Designing a nanobody against TonB

The site on TonB, from Yersiniaceae, posed a mixed chemical problem. An exposed strand edge offered backbone hydrogen bonds, a neighbouring helix offered a hydrophobic surface, and charged side chains bordered both. A binder had to suit all of these in one pose. All structures and binding effects described here were predicted from computer models of the interface, and none was measured.

The target sequence was: MFKPLMLSIALALCACTASNAPQGPKPKPISRLNPNYPVYAVDNKIEGYVKLRYDVGADGKVSEVRILDAQPRGLFEDKVIAAMAQWRFEKNQPYKDVDMTVRFKMASAEML

The starting nanobody was: EVQLVESGGGLVQAGGSLRLSCVASGIPKLDPFMAWYRQPPGNERDWVATILGDLIAYADSVKGRFTVSRDNAKNTLYLQMNSLEPEDTATYYCWDNKRKIWGQGTLVTVSS

Structure prediction before any mutation:
Amino acid sequence: MFKPLMLSIALALCACTASNAPQGPKPKPISRLNPNYPVYAVDNKIEGYVKLRYDVGADGKVSEVRILDAQPRGLFEDKVIAAMAQWRFEKNQPYKDVDMTVRFKMASAEML
Amino acid sequence: EVQLVESGGGLVQAGGSLRLSCVASGIPKLDPFMAWYRQPPGNERDWVATILGDLIAYADSVKGRFTVSRDNAKNTLYLQMNSLEPEDTATYYCWDNKRKIWGQGTLVTVSS
């Protein structure tokens, strides 16, 4: 009966394949406030969206955001970023590439 | 008087690199919420990247090629641009979100 197996062998390969492995579970959100609606957009009844992908670090904070698309461009992005800077997640559960669309409809934003 | 002064633009071959600097004067330190924009010739100004405290956000078109950083001791915001493409040709502007102030811009030309 081998101690698995020498395992070691298993380990060796496990270490080598970690770079392509699926991630663990997404961290649970502790708080996620909605973005504020830009005043200019409210006044002019402009609706739109920001499609993005984001990472959560081991410290439970959003570490990077990648905006894939925004309509209209230049109007909603900084409100979304400002909200995400305040989001908090459980620590020690880093996760990359969470997809999200923030929709700005009427006088509110919805995260999907 | 608060001013933002960009530098580091110039002519570079496709695949090359440039580092842009934005130095703030008239304030004791950079605002936590700073951004880079660019205006291609004959086009509207486009958002490139934002830094807000520890959070960094990128337009999808520059992700993996451009890196934002700051040096608070020098009141300087940086944009490291790698793997430049002709489509990156634009005047690059630094933006202070709190004060709503643009820099003068620095021209980047990427030749094929």

Residues are numbered sequentially along each chain, without an antibody scheme. In the starting model, the binder's CDR2 paired with the target strand running from Ser63 to Leu68 and also leaned on the target helix at Ile81, Met84 and Ala85. Each design was made from the best so far, the incumbent, and compared with it. All mutations were in the binder.

The first design carried P28T in CDR1, where Pro28 had no steady contact with the target. The mutation was predicted to be affinity-neutral, and the incumbent stayed. Thr28 made no steady contact either, which probably explained the indifference.

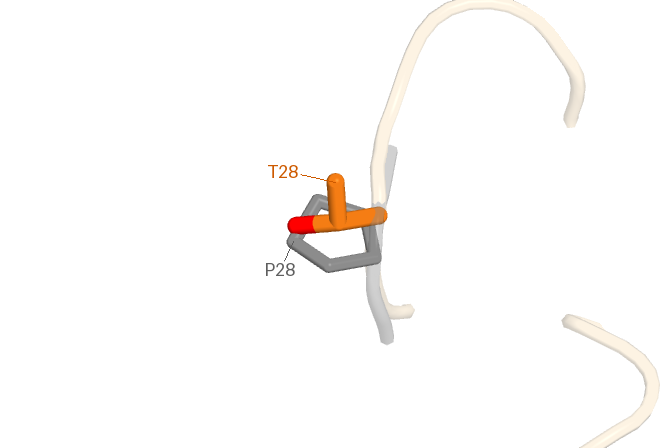
P28T is shown with no target residue near enough to draw; in close-ups the old side chain is gray, the new one orange and target residues blue. Throughout, dashed lines are the polar contacts of just the one model drawn; the discussion ignores those that don't recur across predictions.

T50R and A57T came together in CDR2. Thr50 had packed on target Ile81, and Ala57 on target Val65 and Ile81. With both included, the binder was expected to fall far below the incumbent. The model could not place it with confidence. A long, charged arginine and a branched threonine may have crowded this hydrophobic patch, although their effects could not be separated.

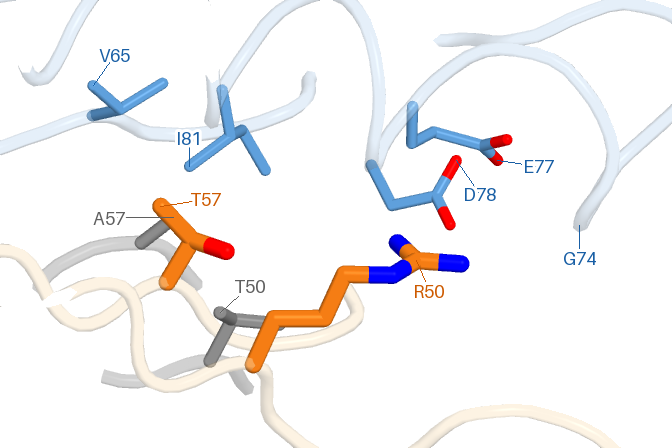
T50R and A57T are shown with target Val65, Gly74, Glu77, Asp78 and Ile81.

A57L changed only the alanine that lay against target Val65 and Ile81. This variant was predicted to bind far less tightly than the incumbent, and it had no reliable pose. Leucine is hydrophobic like those neighbours, so size was the likely problem: where strand met helix, there seemed to be room for little more than a methyl group.

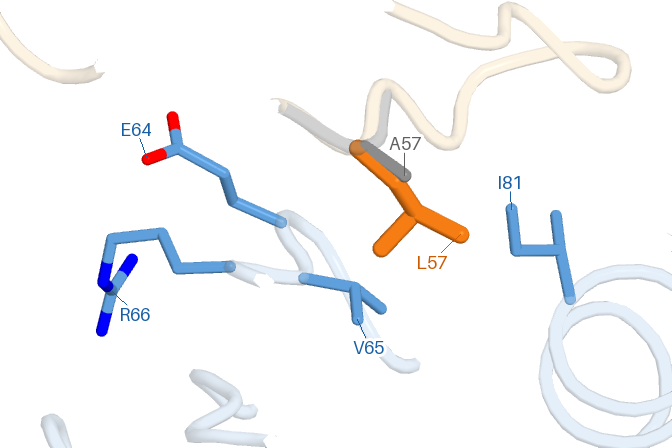
A57L, laid onto the earlier design's pose, is shown with target Glu64, Val65, Arg66 and Ile81.

The next design paired L52P with Y58G in CDR2. Leu52 had packed on target Ile81 and Ala85, while Tyr58 lay against target Glu64 and formed backbone hydrogen bonds with Val65 and Ile67. The predicted effect was a large loss of affinity. No trustworthy pose emerged. Proline restricts the backbone and glycine loosens it, so either could have disturbed the paired strand, and both gave up side-chain packing.

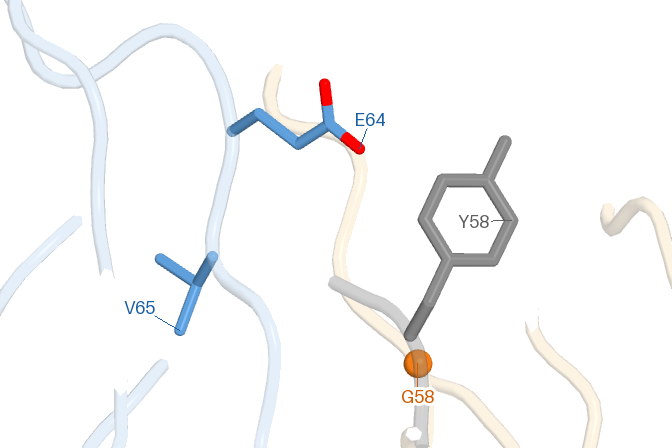
Y58G is shown with target Glu64 and Val65.

Y58R replaced that same tyrosine beside target Glu64. With it, the binder was expected to outbind the incumbent, and this design took over. Arg58 kept the backbone bonds and formed a salt bridge with Glu64, a plausible source of the gain. Binder Leu55 also traded target Val65 and Met84 for Ser63 and Glu64, and binder Asp46 gained packing on target Arg73.

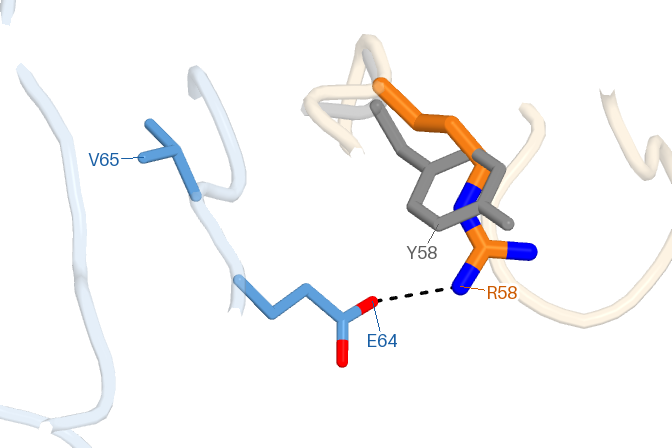
Y58R is shown with target Glu64 and Val65.

I56L altered a CDR2 residue whose backbone hydrogen-bonded to target Val65. The variant was predicted to bind about as well as the incumbent, which stayed. Leu56 kept the same bond, suggesting that this position worked through its main chain.

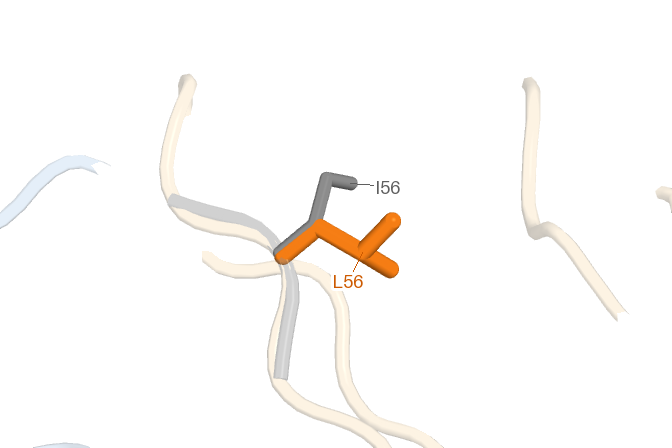
I56L is shown with no target residue close enough to draw.

F33Y added a hydroxyl to a CDR1 ring that had packed on target Asp78 and Ala82. The prediction was reduced affinity. Tyr33 hydrogen-bonded to the backbone of Asp78 but lost the ring's packing. Binder Asp46 and Trp47 lost packing on target Arg73 and Glu77, while Leu55 returned to Val65 and Met84. In this background, the new bonding apparently did not repay the losses.

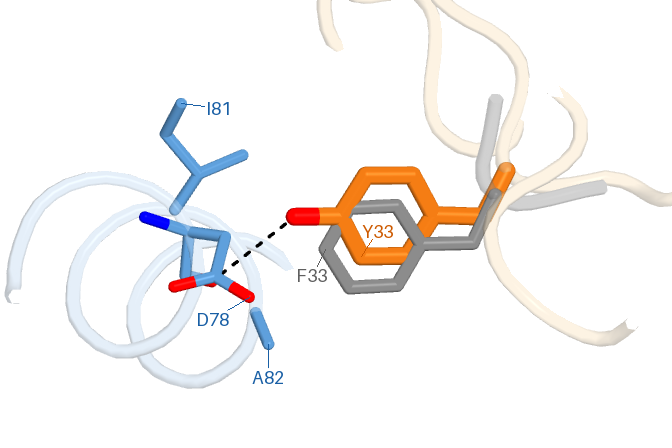
F33Y is shown with target Asp78, Ile81 and Ala82.

R58E reversed the charge of the residue that formed the salt bridge with target Glu64. With glutamate there, the binder was expected to underperform the incumbent by a wide margin. The backbone bonds survived, but Glu58 sat close to Glu64, so repulsion had probably replaced attraction.

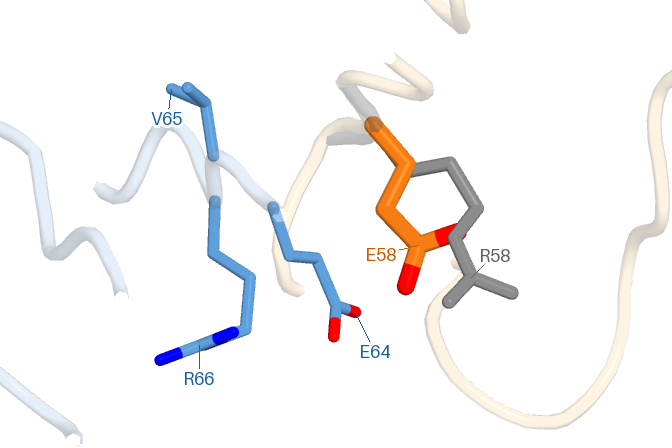
R58E is shown with target Glu64, Val65 and Arg66.

Another design combined D31N, L52I and R58Y. Asp31 in CDR1 had no steady contact, Leu52 packed on target Ile81 and Ala85, and Arg58 paired with target Glu64. The variant was predicted to bind less tightly than the incumbent. Asn31 stayed clear of the target, Ile52 additionally reached Ala82, and Tyr58 packed on Glu64 in place of the salt bridge. Binder Phe33 lost its packing on the helix, and binder Lys63 came near the like-charged target Arg53. Any of these changes could have contributed.

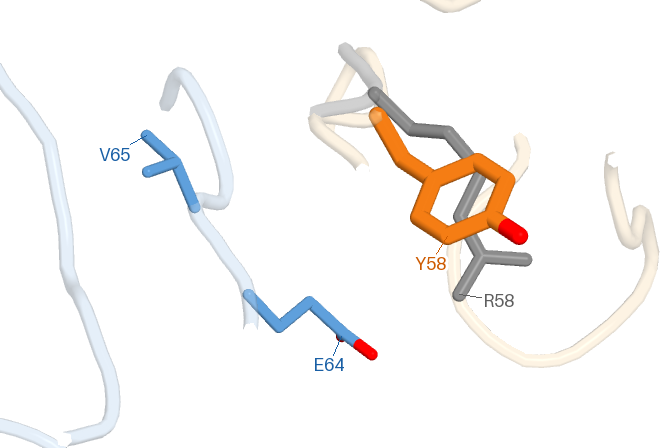
R58Y is shown with target Glu64 and Val65.

D31L and A59S were tried together. Asp31 had no steady partner, and Ala59 in CDR2 only grazed target Ile67. The pair was predicted to enhance affinity, and it joined Arg58 in a new incumbent. Leu31 still made no steady contact, and Ser59 still only brushed Ile67. Elsewhere, binder Asn97 gained a hydrogen bond to target Asp78, and Leu55 left target Ser63 and Glu64. The mutated residues' own contacts did not explain the gain, and neither could be credited alone.

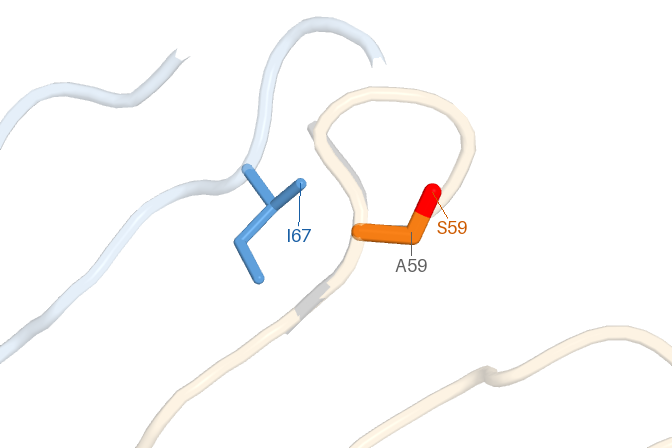
A59S is shown with target Ile67.

The next design combined F33Y, I56L and R58Y. Phe33 had packed on target Asp78 and Ala82, Ile56 had bonded to the backbone of target Val65, and Arg58 had held the salt bridge to Glu64. With all three included, the binder was expected to outbind the incumbent, and it replaced it. Tyr33 bonded to the backbone of Asp78, Leu56 to the backbones of both Ser63 and Val65, and Tyr58 packed on Glu64. Binder Leu55 regained target Met84, although binder Tyr37, Asp46 and Trp47 lost contacts with Asp78, Arg73 and Glu77, respectively. Closer strand pairing may have helped, but no mutation was isolated. None of these substitutions had looked favorable earlier, so their value seemed to depend on context.

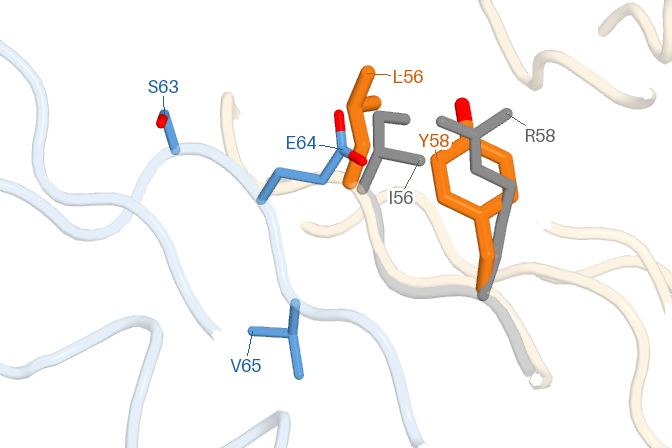
R58Y and I56L are shown with target Ser63, Glu64 and Val65.

L52P was then tested alone, replacing the leucine on target Ile81 and Ala85. The variant was predicted to bind far less tightly than the incumbent, and no dependable pose was found. Proline was therefore enough to cause a large loss, probably by distorting CDR2 and withdrawing packing from the helix.

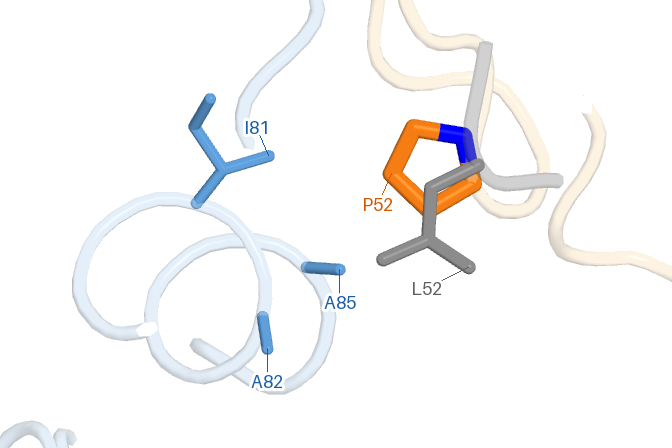
L52P is shown with target Ile81, Ala82 and Ala85.

L56T changed the residue whose backbone paired with target Ser63 and Val65. It was predicted to be affinity-neutral and was not kept. Thr56 preserved the pairing, again suggesting that the side chain mattered little. Binder Tyr33 lost its bond to target Asp78, and binder Lys63 its packing on target Arg66, without evident cost.

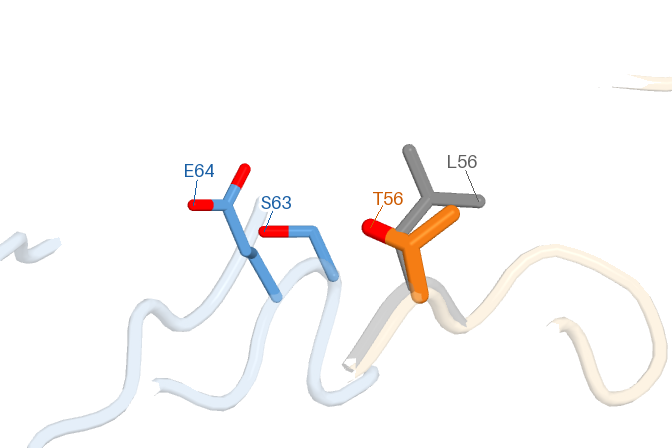
L56T is shown with target Ser63 and Glu64.

L55M replaced a CDR2 leucine that packed on target Val62, Val65, Met84 and Ala85. With methionine there, the binder was expected to track the incumbent closely, so the incumbent stayed. Met55 kept those partners and also reached Ile81. The patch seemed to accept either hydrophobic chain, and the extra contact brought no clear benefit.

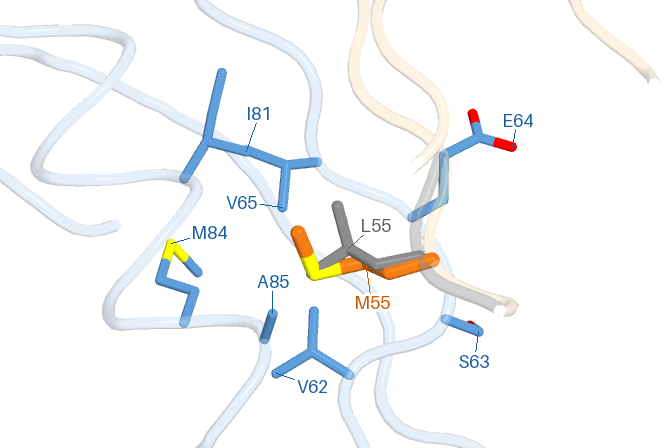
L55M is shown with target Val62, Ser63, Glu64, Val65, Ile81, Met84 and Ala85.

D54T, A57I and Y58H came together in CDR2. Asp54 had only skimmed target Ser63, Ala57 packed on target Ile81, and Tyr58 lay on Glu64 while pairing with the strand. This variant was predicted to bind far less tightly than the incumbent. Its placement was uncertain. Crowding by Ile57 would fit the earlier leucine result, but the other mutations could not be cleared.

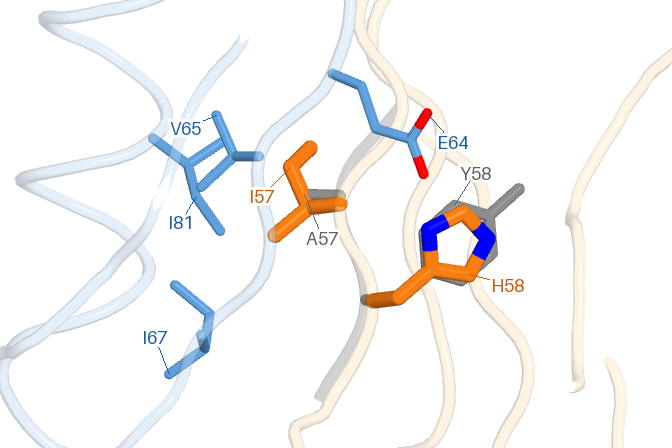
Y58H and A57I are shown with target Glu64, Val65, Ile67 and Ile81.

Y58D replaced the ring that rested on target Glu64. The prediction was a large drop in affinity. Asp58 kept the backbone bonds to Val65 and Ile67, but the packing on Glu64 vanished, the pose shifted, and binder Lys63 left target Arg66. As with glutamate, a negative charge seemed ill suited to this acidic neighbour.

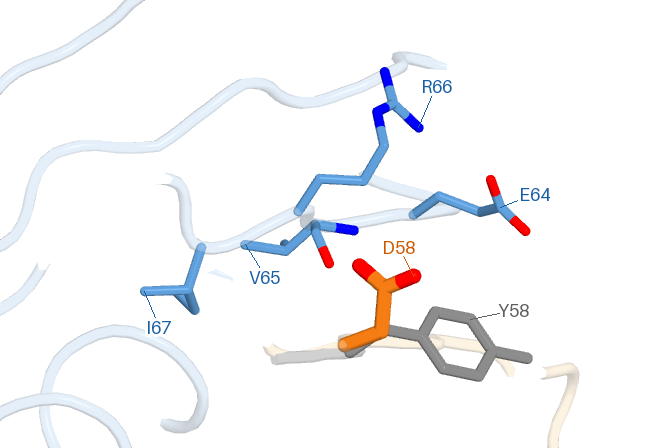
Y58D is shown with target Glu64, Val65, Arg66 and Ile67.

D54S and A57S replaced the aspartate at the fringe of target Ser63 and the alanine on target Ile81. With both included, the binder was expected to underperform the incumbent. Ser54 lightly touched target Lys61 and Ser63, and Ser57 still packed on Ile81, but binder Tyr33 and Lys63 lost their contacts with Asp78 and Arg66. Serine was apparently small enough for position 57, though its hydroxyl may have suited the hydrophobic surroundings poorly. The contribution of D54S remained unresolved.

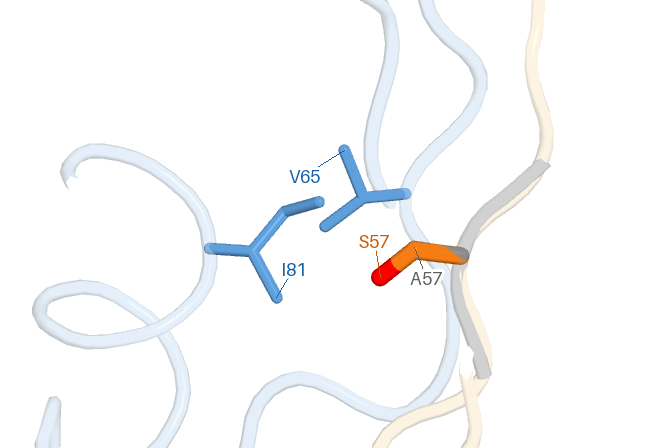
A57S is shown with target Val65 and Ile81.

The best design overall carried D31L, F33Y, I56L and A59S, with position 58 back at tyrosine. It was predicted to bind far better than the start, and its interface was modelled with confidence.

Its sequence was: EVQLVESGGGLVQAGGSLRLSCVASGIPKLLPYMAWYRQPPGNERDWVATILGDLLAYSDSVKGRFTVSRDNAKNTLYLQMNSLEPEDTATYYCWDNKRKIWGQGTLVTVSS

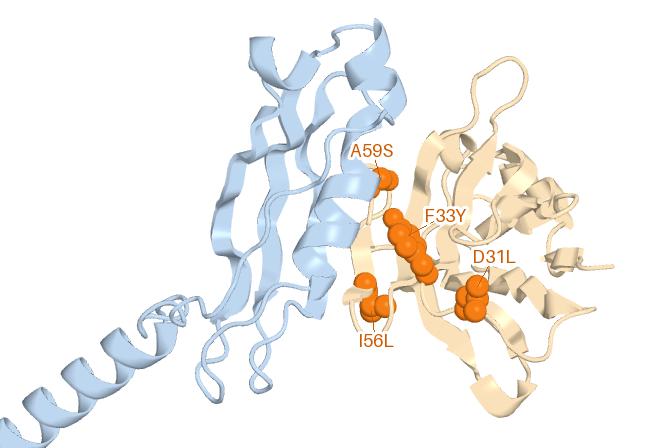
The final complex is shown with the target pale blue, the binder pale orange and the side chains that differ from the start as orange spheres.

The predictions favored a binder that paired its backbone, at positions 56, 58 and 60, with target Ser63, Val65 and Ile67, while covering the adjacent hydrophobic surface with Trp47, Leu52 and leucine or methionine at 55. Binder position 56 tolerated isoleucine, leucine or threonine, whereas 57 did best with a small, nonpolar alanine against target Ile81. Beside target Glu64, position 58 suited arginine or tyrosine, and near target Asp78, position 33 suited phenylalanine or tyrosine, with the preference in each case depending on the rest of the binder. The predictions argued against bulk at 57, proline at 52 and a negative charge at 58.